# An antibody Fv against a helix-turn-helix regulator

The target was a helix-turn-helix transcriptional regulator from Coprobacillaceae, possibly a single domain of it: MSSKKLPLITLRKTRLKNNLRQKDIAYVLGCTTQYYSQLERGINVLSYDYATRLALMFNTTPDELFFEEYKKVYIKM

The starting antibody Fv: VH: QVQLQESGPGLVKPSQTLSLTCTVSGYSISGGYYWNWIRQHPGKGLEWIGYIFFLVLIKYNPSLKSRVTISRDTSKNQFSLKLSSVTAADTAVYYCARSSSNSAYWGQGTLVTVSS VL: DVVMTQSPLSLPVTLGQPASISCRSSQSMVNEYGQSFIEWFQQRPGQSPRLLIYGVSNRFSGVPDRFSGSGSGTDFTLKISRVEAEDVGVYYCYQKGYDYYTFGQGTKLEIK

In silico complex, binder last:
Amino acid sequence: MSSKKLPLITLRKTRLKNNLRQKDIAYVLGCTTQYYSQLERGINVLSYDYATRLALMFNTTPDELFFEEYKKVYIKM
Amino acid sequence: QVQLQESGPGLVKPSQTLSLTCTVSGYSISGGYYWNWIRQHPGKGLEWIGYIFFLVLIKYNPSLKSRVTISRDTSKNQFSLKLSSVTAADTAVYYCARSSSNSAYWGQGTLVTVSS
Amino acid sequence: DVVMTQSPLSLPVTLGQPASISCRSSQSMVNEYGQSFIEWFQQRPGQSPRLLIYGVSNRFSGVPDRFSGSGSGTDFTLKISRVEAEDVGVYYCYQKGYDYYTFGQGTKLEIK
Repeated sequence: MSSKKLPLITLRKTRLKNNLRQKDIAYVLGCTTQYYSQLERGINVLSYDYATRLALMFNTTPDELFFEEYKKVYIKM
Repeated sequence: QVQLQESGPGLVKPSQTLSLTCTVSGYSISGGYYWNWIRQHPGKGLEWIGYIFFLVLIKYNPSLKSRVTISRDTSKNQFSLKLSSVTAADTAVYYCARSSSNSAYWGQGTLVTVSS
Repeated sequence: DVVMTQSPLSLPVTLGQPASISCRSSQSMVNEYGQSFIEWFQQRPGQSPRLLIYGVSNRFSGVPDRFSGSGSGTDFTLKISRVEAEDVGVYYCYQKGYDYYTFGQGTKLEIK
């Protein structure tokens, strides 16, 4: 659906700060490592379900974890 | 503030299963923290046993993983340790702890003695 | 297996003087993004361990600024700029950079 990549930089930094591999996150979410990698790289669309579960996993909110990246796409356009 | 308290038998016979429970108050164990078990042998240092993360991801110390099981009960806000086939070498103070990339909070510890 | 080796194992210090504890890992602690997952804990006599330093050099909440951490690669150091009586205890380094976590042997700090 999205024609442009939007790498989820804050998510990646948060995962790395917690010393978690992409396969660890994928295991917790119940998806493939490839699918999670594509979420992080902005290839797959981030659903609200996954946004919420990832935010809970890292003790934060979807706004703190994702909103700044998405805001950049919409405001710059 | 989060508080953690270990409970379980203080004496276990060799070859039996050591079983401990950590009761957590002030925070839900369903939160995105690492829920750890660590032990300290008498007069010696600390040894990490394993953790459960976000109710699902479990990691064990390779030296113990054939004998260890970590589990949780969200309805009681508890997580537990089972260590099978114990010997005198498993005598230690056992701690539970909540940790993250930038925090750690430990229980008071409970001594478990393995003796005939 | 990642082994964390502390030096010294026993550290007598005069009150008000600096103290330094070394921790060496058997393998690199630096990931592909330049991060190291090294922590330092203090265990006072009769108490549970308490986090002092996380991420090599960051003080945990409530830890006095006389404690500092540094290092990179395989060599890490905890420093106490001016030792106080309440600092007596055992200090552990701790690695969280692999699928399993390892403590150093501990360094017992005593006032001489």

Binder residues are marked HC (heavy chain) or LC (light chain) and numbered sequentially along each chain; unmarked residues belong to the target. All structures and binding effects described here were inferred by computation, not observed.

The site centred on the target's N19–R21 loop and nearby helices. CDR-H2 covered a largely hydrophobic patch of L20, Y27, V28, L56 and M57, with acidic D24 beside it. CDR-H1 reached N18 and N59, CDR-H3 met K17, and the LC faced R12, L16, K17, N19 and R21. Each variant was compared with its parent, the best design up to that point.

## 1. HC position 57

The first mutation was L to P at HC position 57, where the leucine lay against D24 and Y27. It was predicted to destabilize the complex severely, and no reliable binding arrangement emerged. Proline restricts the backbone and lacks an amide hydrogen, so it may have distorted CDR-H2.

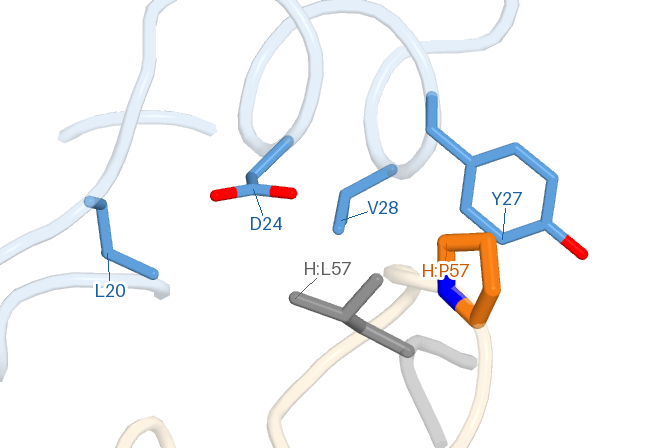
HC L to P at position 57, overlaid on the parent's pose near D24 and Y27, with the old side chain gray, the new one orange and target residues blue. Here and below, any dashes link polar atoms that lie close in one sampled model; the description keeps to bonds found in a majority of the models.

## 2. HC position 54

HC F54, which covered V28, L56 and M57, was changed to G. The modelled interface deteriorated. Glycine only grazed V28, although HC V56 gained contact there. Removing the whole side chain probably left the hydrophobic patch underfilled and the loop more flexible.

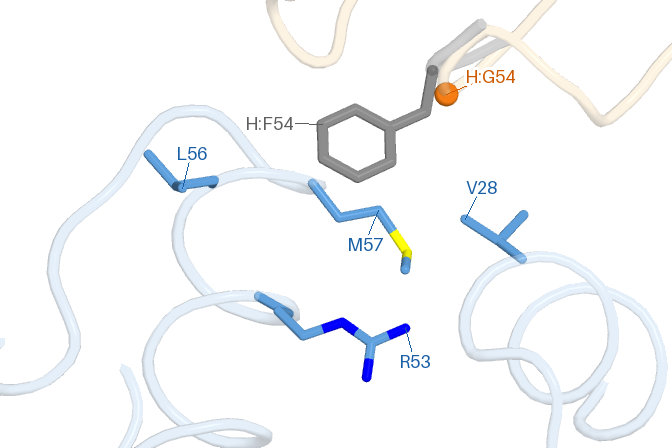
HC F to G at position 54, with V28, L56 and M57.

## 3. LC position 96

Next came K to S at LC position 96, which made a backbone hydrogen bond to N19. Destabilization was predicted. The bond survived, but HC S101 lost touch with K17, suggesting that the lysine side chain had supported neighbouring loops.

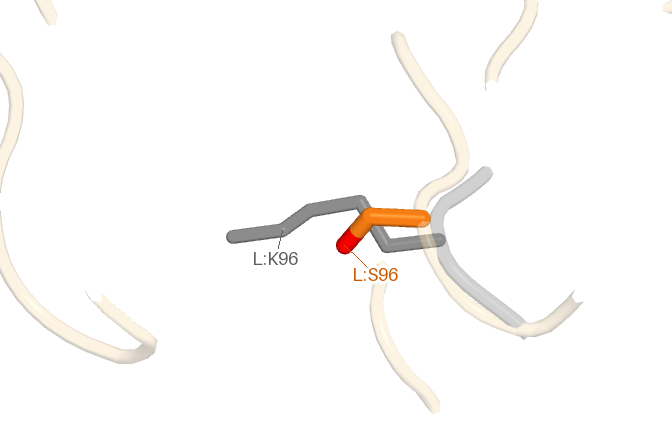
LC K to S at position 96, with no target residue close enough to draw.

## 4. LC position 37

This variant carried F to E at LC position 37, replacing a ring that rested on K17 and N19. Predicted stability was essentially unchanged.

The glutamate touched only K17. LC E32 gained a salt bridge to R12, HC Y34 a hydrogen bond to N18, and HC V56 a contact with V28. Meanwhile, the links from LC K96 to N19, LC D99 to R21 and HC L57 to Y27 disappeared. Gains and losses apparently cancelled, and the parent was kept.

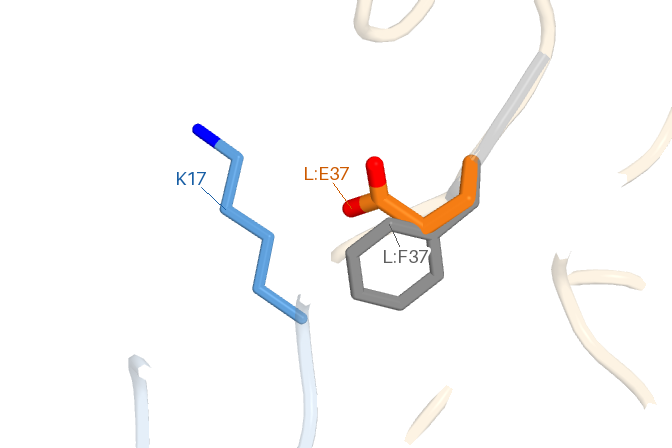
LC F to E at position 37 beside K17, with the parent overlaid on the new pose.

## 5. HC positions 54 and 57, LC positions 37 and 97

The HC received F to S at position 54 and L to S at 57, both on the hydrophobic patch. The LC received F to I at 37, beside K17 and N19, and G to R at 97, which skimmed N19. The modelled interface deteriorated sharply, leaving the Fv's placement uncertain. Two small polar residues may have covered the patch poorly, but no mutation was isolated.

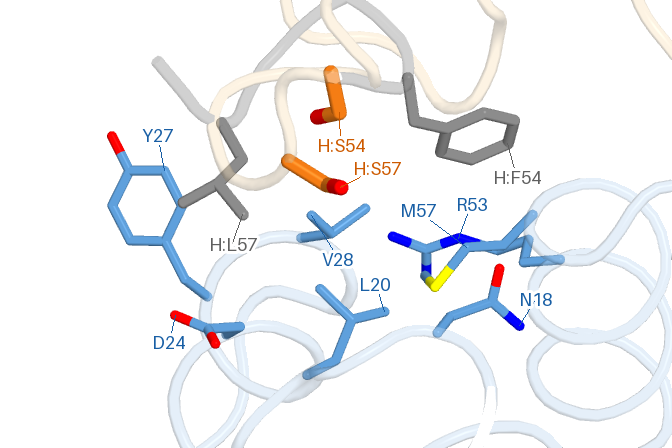
HC F to S at position 54 and L to S at 57, with L20, D24, Y27, V28 and M57.

## 6. HC position 54, LC position 97

Here F to A at HC position 54, over V28, L56 and M57, accompanied G to P at LC position 97, at the edge of N19. The pair was predicted to stabilize the complex, and this variant became the parent.

Alanine retained contact with V28 alone. Proline still only brushed N19, but neighbouring LC Y98 now lay against N19 and R21. A stiffer CDR-L3 may have positioned that tyrosine, though neither mutation was tested separately. The large ring at HC position 54 was dispensable in this combination.

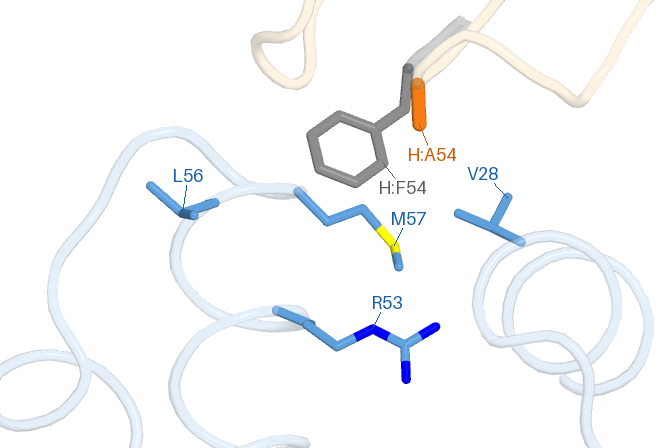
HC F to A at position 54, with V28, L56 and M57.

## 7. HC position 101

HC S101, touching K17 and N18, was mutated to D. The result was a poorer modelled interface. Aspartate met the same residues without forming a salt bridge to K17, so it may have paid the cost of shedding water for little return.

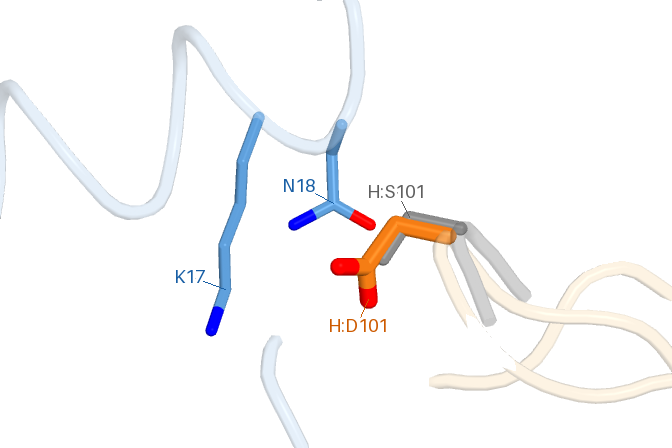
HC S to D at position 101, with K17 and N18.

## 8. HC position 59, LC positions 96, 98 and 99

K to D at HC position 59 replaced the salt-bridge partner of D24. In the LC, K to T at 96 altered the residue hydrogen-bonded to N19, Y to Q at 98 removed a ring spanning N19–R21, and D to Q at 99 neutralized the partner of R21. Strong destabilization was predicted, with no dependable model of the complex. Losing both charge pairs and placing an acid near D24 were plausible causes.

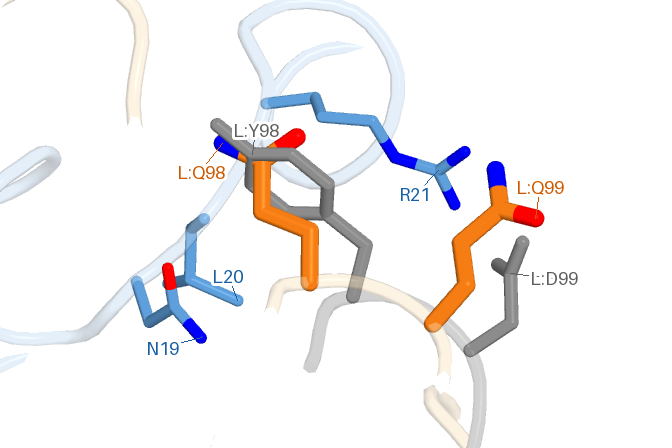
LC Y to Q at position 98 and D to Q at 99, with N19, L20 and R21.

## 9. HC position 32, LC position 98

G to F at HC position 32, whose backbone hydrogen-bonded to N59, was paired with Y to H at LC position 98, along N19–R21. The modelled interface deteriorated greatly and its geometry became uncertain. Phenylalanine may have crowded a spot suited to glycine, although histidine could also have contributed.

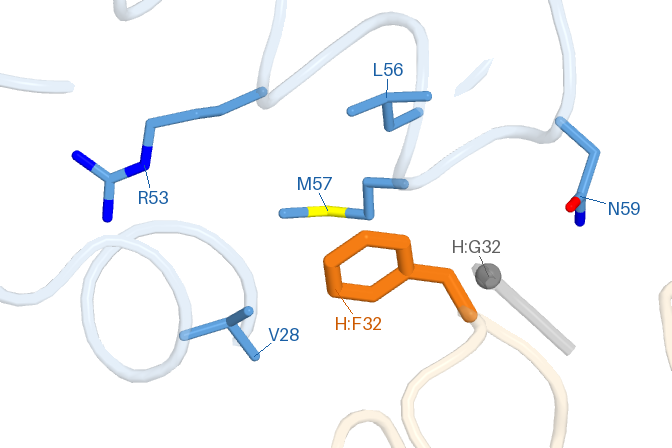
HC G to F at position 32, with L56, M57 and N59.

## 10. HC positions 31 and 53, LC positions 33 and 98

The HC mutations were G to L at position 31, just reaching L56 and N59, and F to S at 53, against L20 and M57. The LC mutations were Y to W at 33, against L16, and Y to N at 98, along N19–R21. Together they were predicted to destabilize the complex heavily, and the Fv could not be placed reliably. Uncovering L20 and M57 was one possible reason among several.

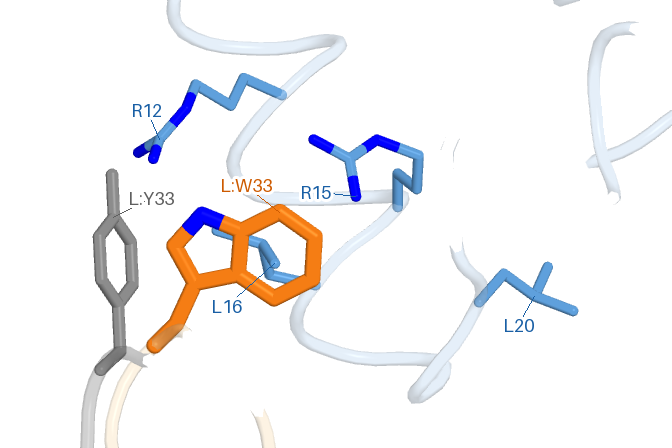
LC Y to W at position 33, overlaid on the parent's pose near R12, R15 and L16.

## 11. LC positions 37 and 99

This LC variant combined F to L at position 37, against K17 and N19, with D to Q at 99, salt-bridged to R21. A steep deterioration of the modelled interface followed.

Leucine kept N19 but lost K17, and glutamine hardly reached R21; HC Y34 gained contact with L20. The broken salt bridge probably mattered, although variant 4 had tolerated its loss while gaining another.

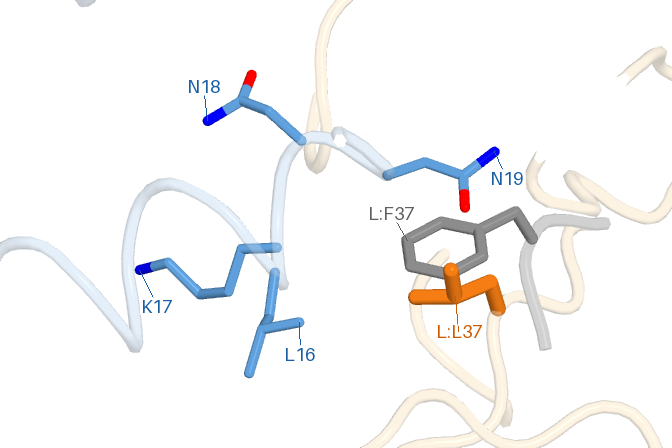
LC F to L at position 37, with K17 and N19.

## 12. HC position 56, LC position 98

V to F at HC position 56, which sat against Y27 and V28, came with Y to N at LC position 98, along N19–R21. The complex was predicted to be far less stable.

Phenylalanine only skimmed Y27, and asparagine made slight contact with N19 and R21. The hydrogen bond to N59 passed from HC G32 to HC Y33. Fit seemed to loosen at both positions, so a larger side chain had not meant more contact.

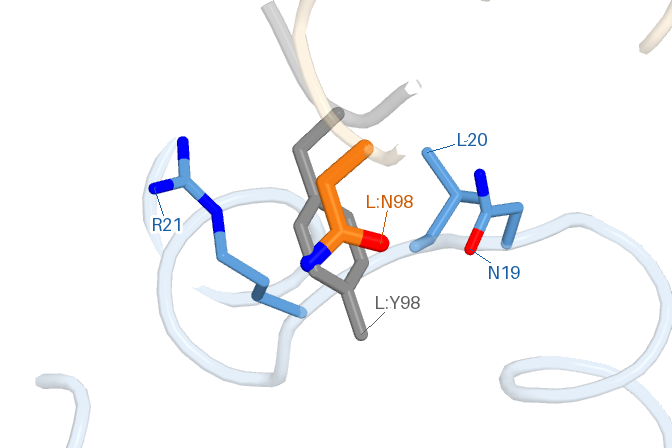
LC Y to N at position 98, with N19, L20 and R21.

## 13. LC position 33

LC Y33, resting on L16, was changed to D. The modelled interface improved, and the mutation was carried forward. Aspartate kept contact with L16 and formed a salt bridge to R12, while LC N31 also settled against L16. Unlike the acid in variant 7, this one found a charged partner, which likely explained the gain.

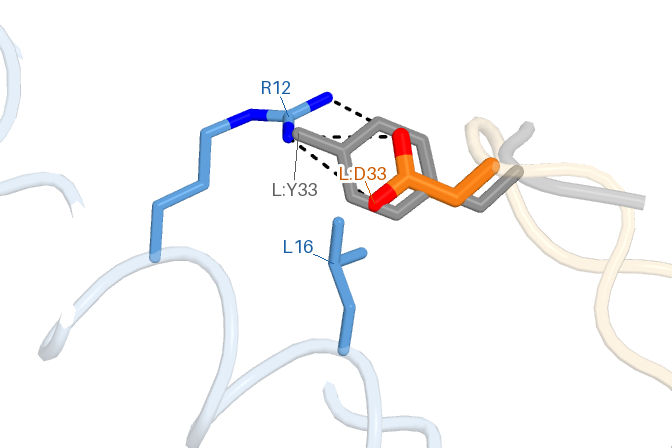
LC Y to D at position 33, with R12 and L16.

## 14. LC position 35

Q to D at LC position 35 altered a residue only loosely touching L16 and K17. Predicted stability barely moved, and the parent was retained. Aspartate made no persistent target contact, suggesting that this peripheral position contributed little.

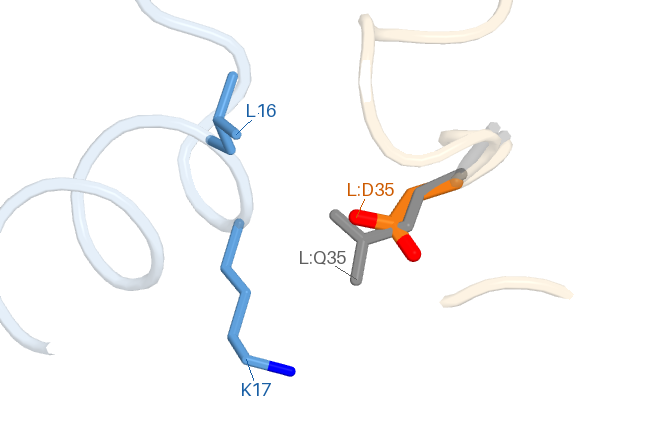
LC Q to D at position 35, with L16 and K17.

## 15. HC positions 32 and 54, LC positions 96 and 97

The HC took G to E at position 32, bonded to N59, and A to F at 54, against V28. The LC took K to T at 96, bonded to N19, and P to L at 97, just beside N19. The prediction was severe destabilization, without a well-defined complex. The set undid both mutations of variant 6 and altered two hydrogen-bonding residues, so the cause could not be separated.

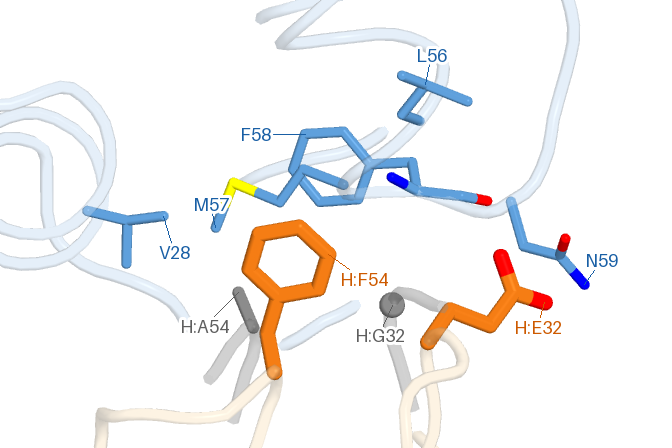
HC A to F at position 54 and G to E at 32, with V28, L56, M57 and N59.

## 16. HC positions 31, 54 and 101, LC position 31

HC mutations were G to P at position 31, near L56 and N59, A to M at 54, against V28, and S to G at 101, against K17 and N18. They joined N to R at LC position 31, which hydrogen-bonded to the L16 backbone. The modelled interface deteriorated drastically, and no trustworthy arrangement remained. Altered loop flexibility, or an arginine facing a basic helix, could have been responsible.

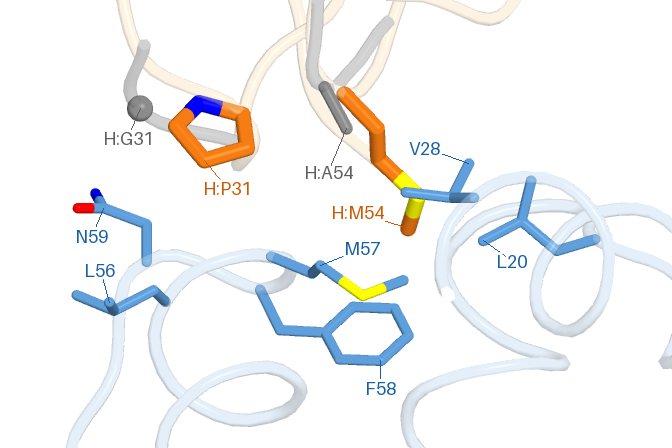
HC A to M at position 54 and G to P at 31, with V28, L56, M57 and N59.

## 17. HC positions 31, 34 and 102, LC position 98

The HC received G to L at position 31, grazing L56 and N59, Y to F at 34, hydrogen-bonded to the N18 backbone, and N to D at 102, which had no lasting contact. The LC received Y to R at 98, along N19–R21. This set was predicted to stabilize the complex and was kept.

HC F34 traded the hydrogen bond for packing against N18 and L20. LC R98 lay along N19 and R21 and hydrogen-bonded to N19, despite the like charge of nearby R15. HC L31 remained marginal, and HC D102 stayed clear of the target. HC S101 lost N18, LC N31 its packing against L16, and LC E32 a salt bridge to R12. The new contacts at HC position 34 and LC position 98 may have outweighed these losses, but neither was isolated.

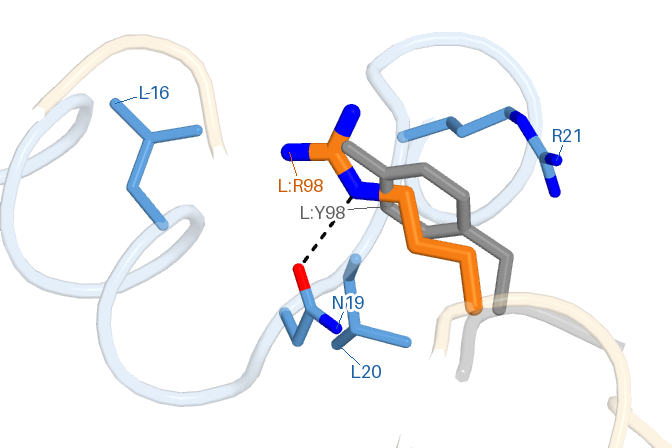
LC Y to R at position 98, with N19, L20 and R21.

## What the predictions favored

The best design was variant 17, which also carried the mutations of variants 6 and 13: VH: QVQLQESGPGLVKPSQTLSLTCTVSGYSISLGYFWNWIRQHPGKGLEWIGYIFALVLIKYNPSLKSRVTISRDTSKNQFSLKLSSVTAADTAVYYCARSSSDSAYWGQGTLVTVSS VL: DVVMTQSPLSLPVTLGQPASISCRSSQSMVNEDGQSFIEWFQQRPGQSPRLLIYGVSNRFSGVPDRFSGSGSGTDFTLKISRVEAEDVGVYYCYQKPRDYYTFGQGTKLEIK

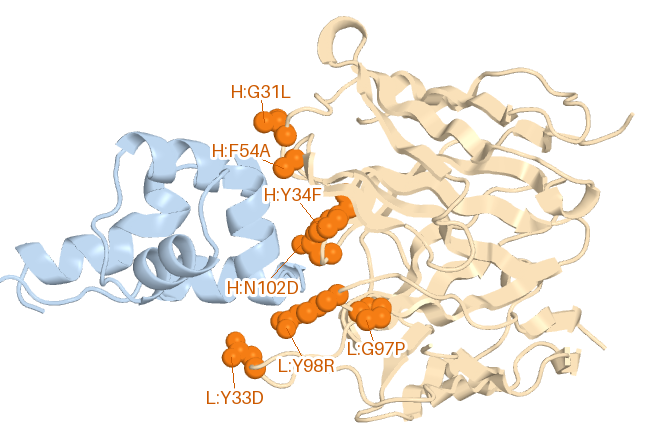
The final complex, with the target pale blue, the binder pale orange and side chains differing from the start as orange spheres.

Its modelled interface was well defined and far better than the starting one.

On the target's hydrophobic patch, the predictions favored nonpolar side chains that fitted: HC F34 and F53 at L20, A54 and V56 at V28, and L57 beside D24. Around it they favored paired charges, with LC D33 at R12, LC D99 at R21 and HC K59 at D24. N19 was held by LC F37, K96 and R98, with LC P97 alongside, while HC G32 bonded to N59. At LC position 98, tyrosine and arginine appeared in improved designs; glutamine, histidine and asparagine appeared only in much poorer combinations.

The clearest mutations to avoid, each predicted to be destabilizing on its own, were proline at HC position 57, glycine at HC 54, aspartate at HC 101 and serine at LC 96. Added acidity was favored only where the new side chain demonstrably changed the modelled pairing, as at R12, or came within a larger beneficial set; simply lying near K17 was not enough.